Sequence changes in a minibinder against a Massilia LprI family protein

The target was a lysozyme inhibitor LprI family protein from Massilia, possibly a single domain of it. Its site was a helical surface on which alanines and larger hydrophobic side chains lay beside glutamines and charged residues. The binder, a 64-residue minibinder, met this surface with two helices.

Target sequence: MAVDRLQAVAAIEQCNQFSQFYIRECLKKLATGSAAVLKQAEARAAATIAGWDESPTYIKEAGLKLRAANASFVRDRQVQCAFASALTGGGAGNSHEIKRLACVADMNARRTFQLDRDTGKLVPE

Starting binder sequence: MSEKEKERERLLRLIRFSSVLYDGAKAFLKDNPGAEEETKKDLTEFAKFLAGLIEFNKKKLKKV

Structure prediction before any mutation:
Amino acid sequence: MAVDRLQAVAAIEQCNQFSQFYIRECLKKLATGSAAVLKQAEARAAATIAGWDESPTYIKEAGLKLRAANASFVRDRQVQCAFASALTGGGAGNSHEIKRLACVADMNARRTFQLDRDTGKLVPE
Amino acid sequence: MSEKEKERERLLRLIRFSSVLYDGAKAFLKDNPGAEEETKKDLTEFAKFLAGLIEFNKKKLKKV
């Protein structure tokens, strides 16, 4: 979907609609709040797997893979957002933080959607 | 794509972004009434913030 392919810039665009002096605070709220939302989506995914109508062997394997995937996401987010920040070069002092926060918020929102979508397939209608 | 159509797609993208996070916050609050009070407070405030962003963009979308 176009939203998924373009979501990487949504946080900056969202915050730019207001005062330029508000942009950093808006992004801090998005990054902090989206991290909390993602943490809860990870917990929800784990609970869904634990209640999955499947054999204990496959439930255990899915839970282990989820934990590994969640850990991998944290490392990737750190690396990707450091890269996004670095691309601002010698810009204004706040530009690095703004790019990093936007990257964090965008990645957290994408991962949240991904987890809910993928584990939602396990829930009986 | 026309300028009007580009602006409509941009606003929909922003609404979708905020809605993913809003739905996540609301789902937590619904499913975890026994969660730590500070966590519930933080997610309630975040949901309110996102609702404001969604409403702002929906009003703009009606003008496109």
């Amino acid at each position: 979907m176009a939203v998924d392919r373009l979501q990487a810039v949504a946080a900056i665009e969202q915050c730019n609609q207001f005062s330029q002096f508000y942009i950093r605070e808006c992004l801090k709220k998005l990054a902090t709040g989206s991290a909390a939302v993602l943490k809860q989506a990870e917990a929800r995914a784990a609970a869904t797997i634990a209640g999955w109508d499947e054999s204990p062997t496959y439930i255990k394997e899915a839970g282990l893979k989820l934990r590994a995937a969640n850990a991998s996401f944290v490392r990737d987010r750190q690396v990707q957002c450091a890269f996004a920040s670095a691309l601002t070069g010698g810009g204004a002092g706040n530009s690095h933080e703004i790019k990093r926060l936007a990257c964090v918020a965008d990645m957290n929102a994408r991962r949240t959607f991904q987890l809910d979508r993928d584990t939602g397939k396990l829930v009986p209608e | 794509m026309s300028e009007k159509e580009k602006e409509r797609e941009r606003l929909l993208r922003l609404i979708r972004f905020s809605s993913v996070l809003y739905d996540g916050a609301k789902a937590f609050l619904k499913d975890n009434p026994g969660a730590e009070e500070e966590t519930k407070k933080d997610l309630t405030e975040f949901a309110k913030f996102l609702a404001g962003l969604i409403e702002f963009n929906k009003k703009k979308l009606k003008k496109v």

All structures and effects were derived by computation, and none was measured experimentally. Each mutant was made from and compared with the incumbent, the best design up to that point. All changes were in the binder.

(1) Predicted effect on affinity, R13Q+F28Y: detrimental. In binder helix 1, Arg13 had lain against target Leu6 and formed a salt bridge with target Glu13, whereas the neutral Gln13 met only target Gln7. Tyr28 kept the contact of Phe28 with target Gln40. Binder Arg10 took over the salt bridge, apparently without compensating, although the loss could not be assigned to either change alone.

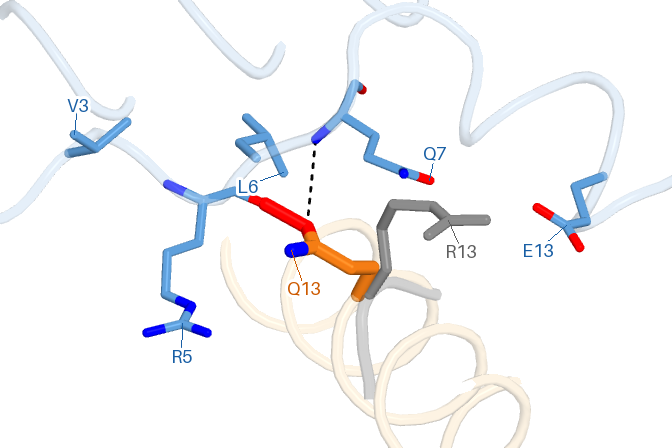
R13Q near target Leu6, Gln7 and Glu13, with the old side chain gray, the new one orange and target residues blue. Dashes in these pictures mark polar contacts in a single prediction; the text counts only contacts that most of the models share.

(2) With L50H, the modelled association with the target deteriorated sharply. Both side chains, in helix 2, only grazed target Leu30, but the binder shifted, and its Arg13, Phe46 and Phe49 lost their links to target Glu13, Val37 and Lys29, respectively. New contacts elsewhere did not offset this. The leucine may have supported the interface in a way the more polar histidine could not.

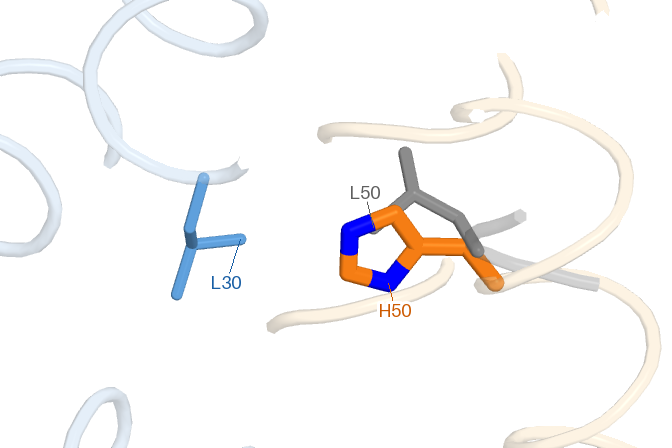
L50H beside target Leu30.

(3) With L21G, the binder was predicted to hold the target far less firmly. Leu21 in helix 1 had nestled among target Ser34, Val37 and Ala109, and the mutant could not be placed reliably. Glycine presumably left this hollow empty and may also have loosened the helix.

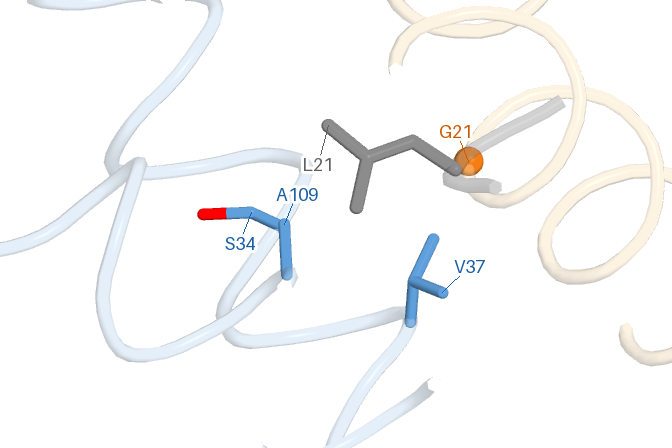
L21G with target Ser34, Val37 and Ala109.

(4) For L53F+N57D, the predicted outcome was a gain of affinity. In helix 2, Phe53 retained the leucine's contacts with target Gln14 and Phe18 and also reached target Cys26, as did binder Phe49. Asp57, like the asparagine, hydrogen-bonded to target Gln14 and Gln17. The larger ring plausibly fitted better beside the target's own phenylalanine. Both changes were carried forward.

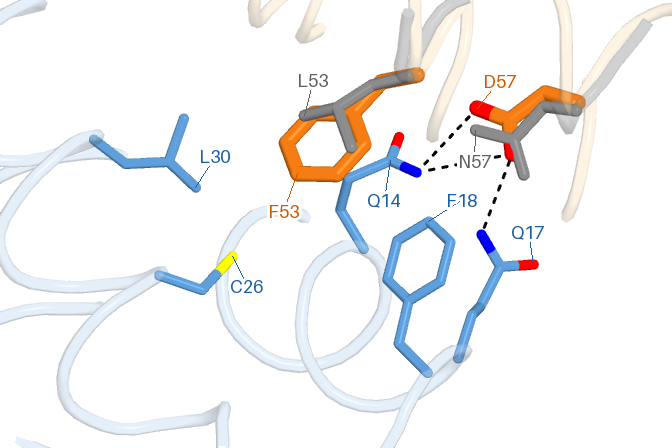
L53F+N57D with target Gln14, Gln17, Phe18 and Cys26.

(5) Expected effect on affinity, L14F+F56M: strongly detrimental. Phe14 in helix 1 kept target Ala10 and Gln14 but lost Glu13, while Met56 in helix 2 kept target Phe18 but lost Gln17. The salt bridge of binder Arg13 and the hydrogen bond from binder Asp57 to target Gln17 also disappeared. Crowding at position 14, removal of the ring at 56, or both may have been responsible.

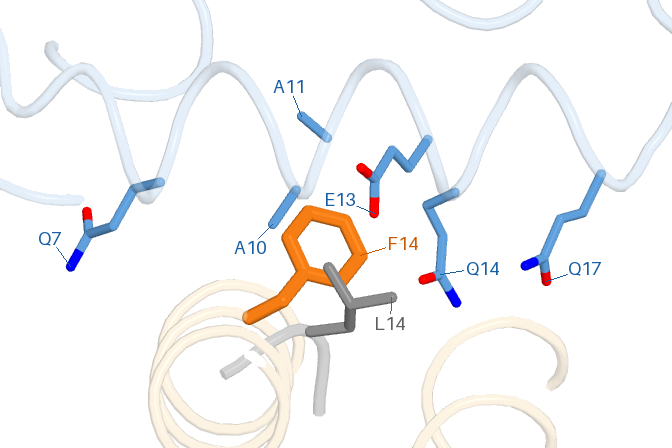
L14F with target Ala10, Glu13 and Gln14.

(6) With F17T, the computed association seemed to deteriorate. Phe17 in helix 1 had spanned target Ala10, Ala11, Leu30, Ala105 and Ala109, of which threonine reached only Ala10. Binder Val20 also lost target Ala109. The small alanines probably formed a recess that required a large hydrophobic side chain to fill it.

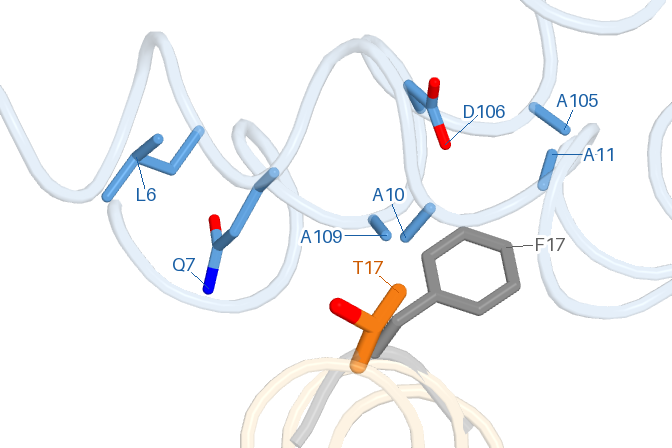
F17T among target Ala10, Ala11, Ala105 and Ala109.

(7) With S18E+F49L, the binder held the target much less firmly in the model. Glu18 in helix 1 preserved the serine's hydrogen bond to target Gln14. In helix 2, Phe49 had covered target Cys26, Lys29 and Leu30, but leucine merely brushed the last two. Binder Arg13 and Leu14 also lost target Glu13, possibly because the longer, acidic Glu18 disturbed this region; the two changes were not separated.

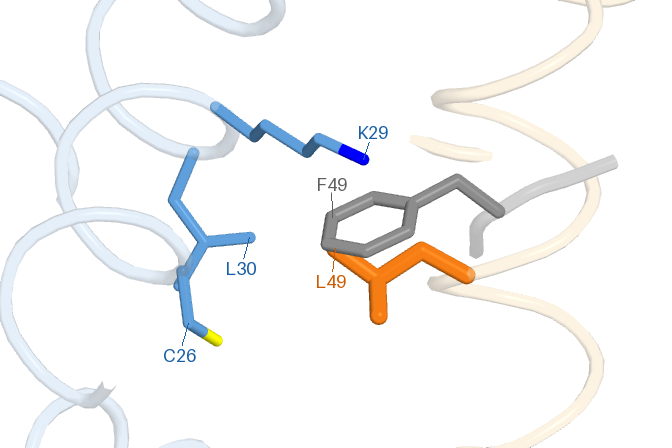
F49L with target Cys26, Lys29 and Leu30.

(8) For G24D+D57Q, the predicted outcome was a large loss of affinity. Gly24 in helix 1 had only skimmed target Val37, and Asp57 had hydrogen-bonded to target Gln14 and Gln17. No dependable binding arrangement emerged for the mutant. A carboxylate forced close to the valine was a plausible cause, though the longer Gln57 may have contributed.

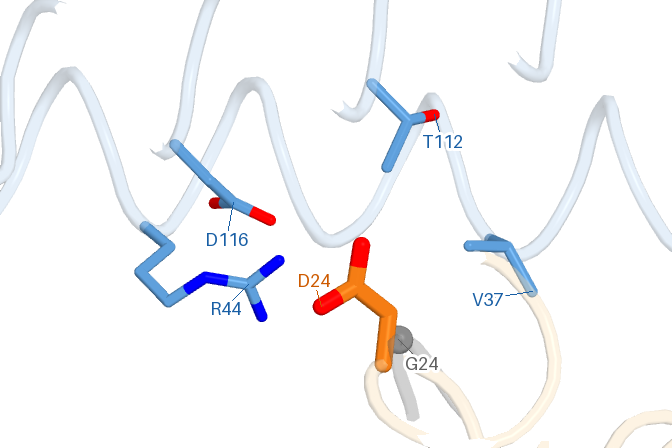
G24D with target Val37, Arg44, Thr112 and Asp116.

(9) Computed effect on affinity, A27S+F46W: strongly detrimental. Position 27 in helix 1 remained in marginal contact with target Arg44. Trp46 in helix 2 kept the phenylalanine's contacts with target Leu30, Gly33, Ser34 and Val37, and also touched target Lys29 and hydrogen-bonded to its backbone. The contacts did not explain the loss.

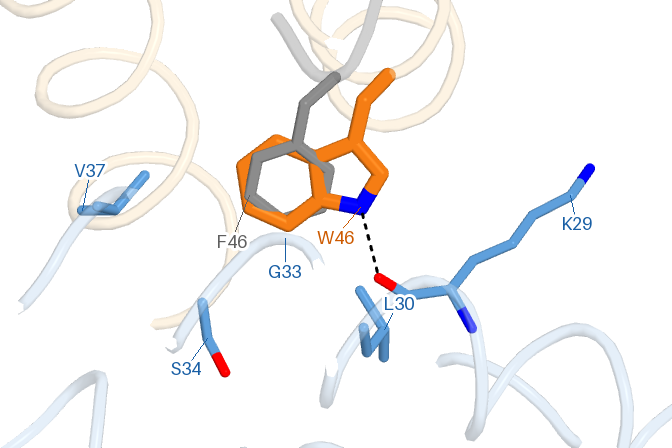
F46W with target Lys29, Leu30, Gly33, Ser34 and Val37.

(10) With S2T+E36D, the predicted association seemed to hold. Both positions lay in binder loops and made no persistent contact with the target before or after these conservative changes. The incumbent was retained.

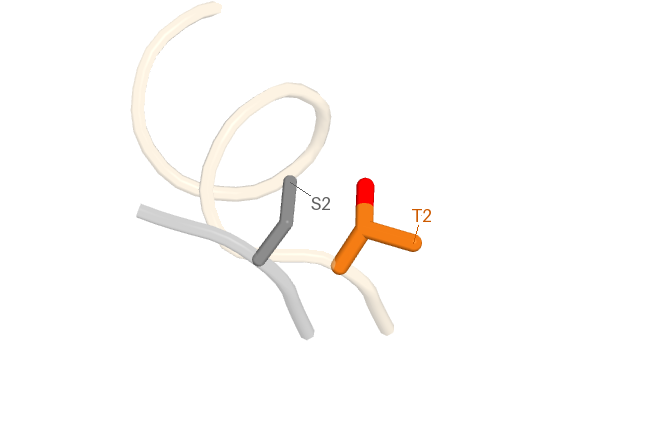
S2T, with no target residue near enough to be drawn.

(11) With F49D, the binder was expected to hold the target about as firmly. The ring's contacts with target Cys26, Lys29 and Leu30 gave way to a salt bridge with that lysine, and binder Phe46 lost target Ser34 and Val37. The charge pair may have balanced the lost packing. The change was not adopted.

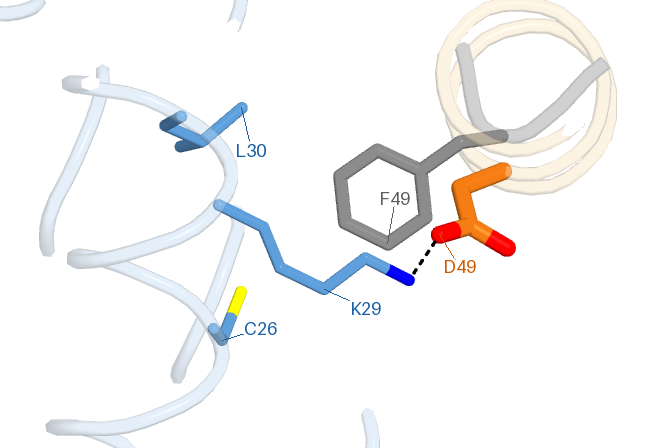
F49D with target Cys26, Lys29 and Leu30.

(12) For D57N, the predicted outcome was essentially no change in affinity. The restored asparagine still hydrogen-bonded to target Gln14 and Gln17, and the incumbent kept Asp57. Because this mutant differed from the start only by L53F, it pointed to Phe53 as the source of the earlier gain. Binder Phe53 lost target Cys26 here, and binder Ser18 its hydrogen bond to target Gln14, so neither interaction appeared essential.

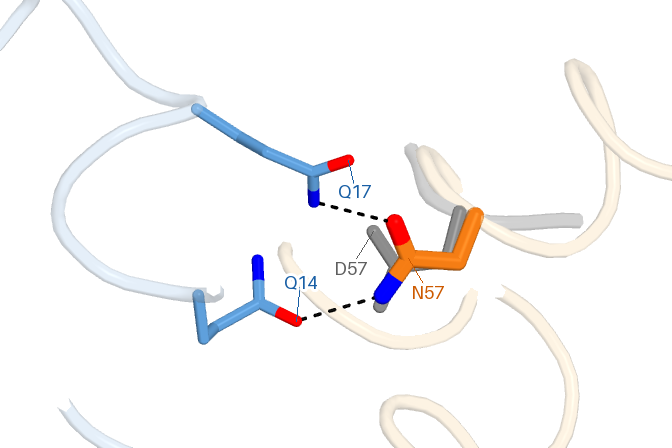
D57N with target Gln14 and Gln17.

(13) Predicted effect on affinity, R13Q+L21A: strongly detrimental. The changes removed the charge that had paired with target Glu13 and most of the side chain that had rested among target Ser34, Val37 and Ala109. As with L21G, the binder's placement became uncertain, suggesting that a small residue at position 21 was poorly tolerated, although Gln13 may have added to the loss.

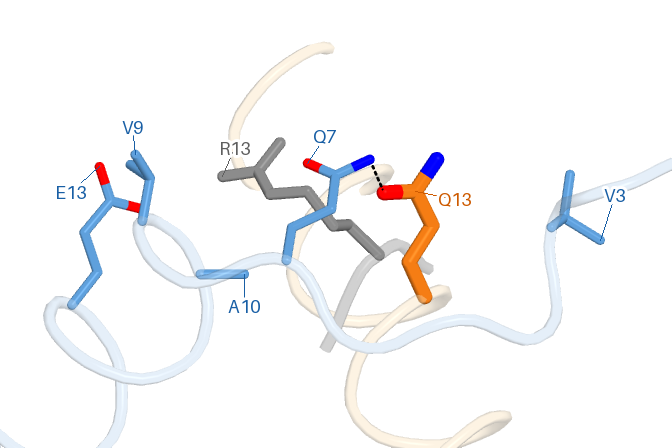
R13Q with target Gln7, Ala10 and Glu13.

(14) With R13Y+L21D, the modelled association deteriorated. Tyr13 lay along target Leu6, Gln7 and Ala10 but formed no salt bridge. Asp21 kept target Ser34 while losing Val37 and Ala109, nonpolar partners ill suited to a carboxylate. The loss was smaller than in the glycine and alanine mutants at position 21, perhaps because the tyrosine's packing partly compensated.

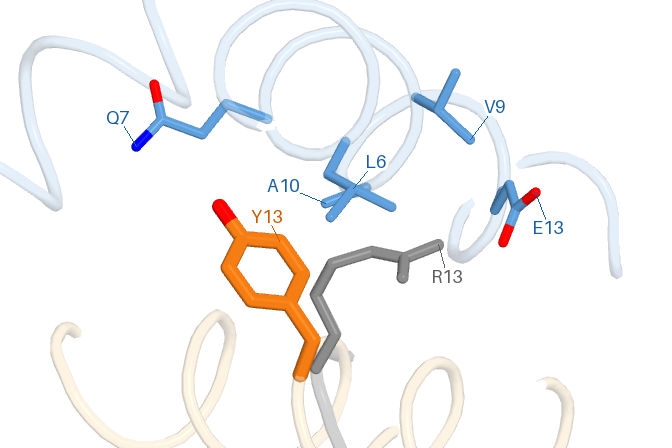
R13Y with target Leu6, Gln7, Ala10 and Glu13.

(15) With F53R+D57E, the binder was predicted to hold the target less firmly. Arg53 hydrogen-bonded to target Gln14 but gave up target Phe18 and Cys26, and Glu57 bonded to target Gln14 but no longer to Gln17. A new polar bond apparently did not replace hydrophobic packing, though the extra length at position 57 may also have mattered.

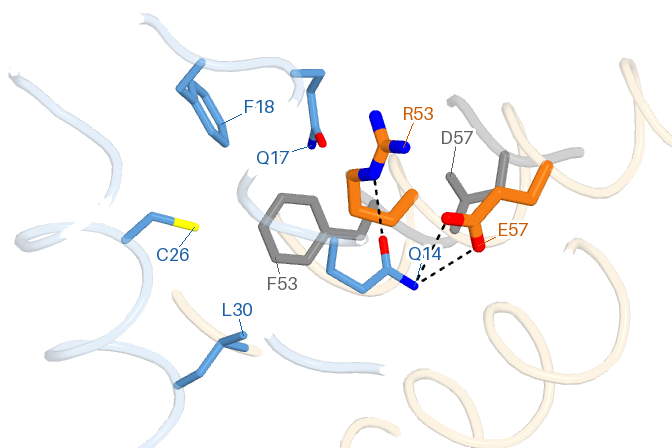
F53R+D57E with target Gln14, Gln17, Phe18 and Cys26.

(16) For R13K+L14Y, the computed outcome was a large loss of affinity. Lys13, despite its charge, kept neither the salt bridge nor any other lasting contact. Tyr14 retained target Ala10 but lost Glu13 and Gln14, and binder Phe17 lost target Leu30. Together with the L14F mutant, this suggested that aromatic rings fitted position 14 poorly, although neither was tested alone.

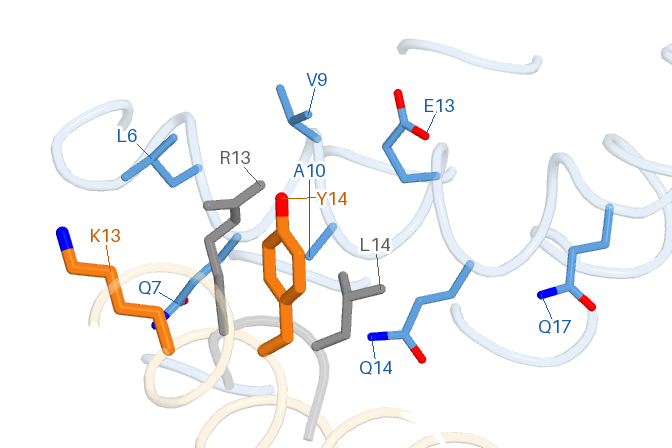
R13K+L14Y with target Gln7, Ala10, Glu13 and Gln14.

(17) Effect on affinity, R10K: little or none expected. Arg10 in helix 1 had hydrogen-bonded to target Gln17, whereas lysine leaned against target Glu13. Either long, basic side chain seemed acceptable, and the incumbent kept arginine.

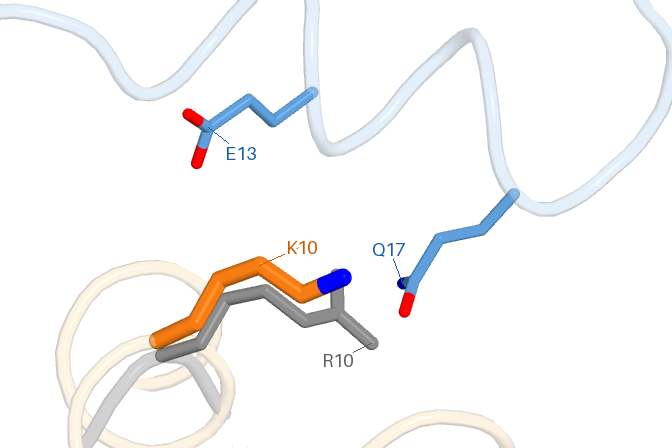
R10K with target Glu13 and Gln17.

(18) With L43F, the predicted association improved. In the incumbent, Leu43 in helix 2 had scarcely reached target Ala36 and Val37. Phe43 settled against both and against target Gln40, and binder Arg10 gained a salt bridge with target Glu13. The larger ring probably closed a gap over this largely nonpolar patch. The change was carried forward.

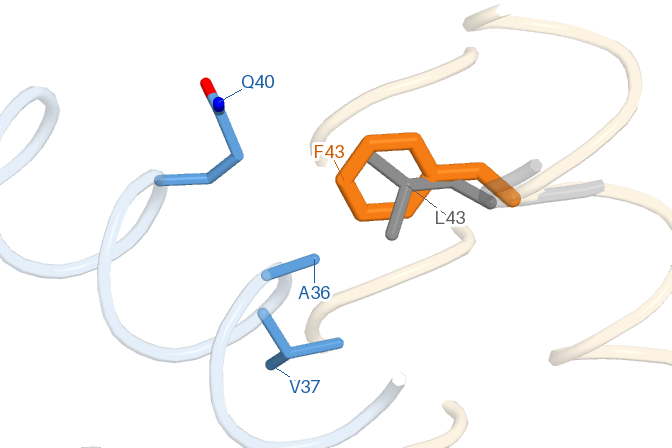
L43F with target Ala36, Val37 and Gln40.

The best design overall carried L43F+L53F+N57D. It was predicted to bind far better than the starting design, and its interface was modelled with confidence.

Final binder sequence: MSEKEKERERLLRLIRFSSVLYDGAKAFLKDNPGAEEETKKDFTEFAKFLAGFIEFDKKKLKKV

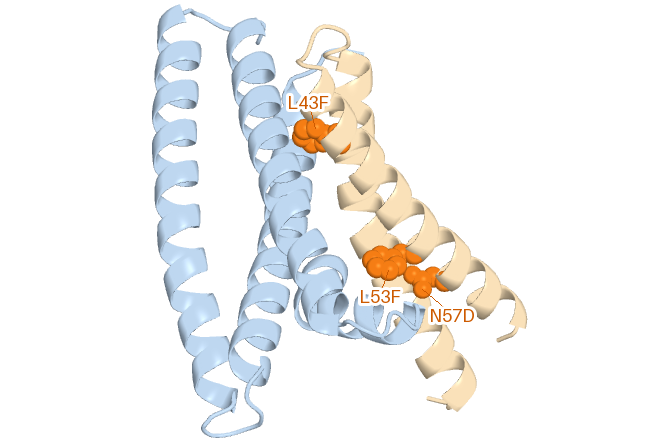
The final complex, with the target pale blue, the binder pale orange and side chains differing from the start as orange spheres.

The predictions favored a binder that filled the target's recesses with large hydrophobic side chains. In binder helix 1, these were Phe17 over the target's alanines and Leu21 beside target Val37 and Ala109. In helix 2, phenylalanine was preferred to leucine at position 43, near target Ala36 and Val37, and at 53, near target Phe18. Binder Leu14, Val20, Phe46 and Phe56 extended this surface, although their individual contributions were not isolated.

Among polar contacts, the favored designs kept binder Arg13 paired with target Glu13, and aspartate or asparagine at position 57 facing target Gln14 and Gln17. Binder position 49 accepted either phenylalanine or an aspartate paired with target Lys29, and position 10 accepted arginine or lysine. The predictions disfavored small or polar replacements at binder positions 17 and 21, and histidine at 50. On the weaker evidence of paired changes, they also argued against aromatic residues at 14, acidic residues at 18 and 24, tryptophan at 46 and arginine at 53.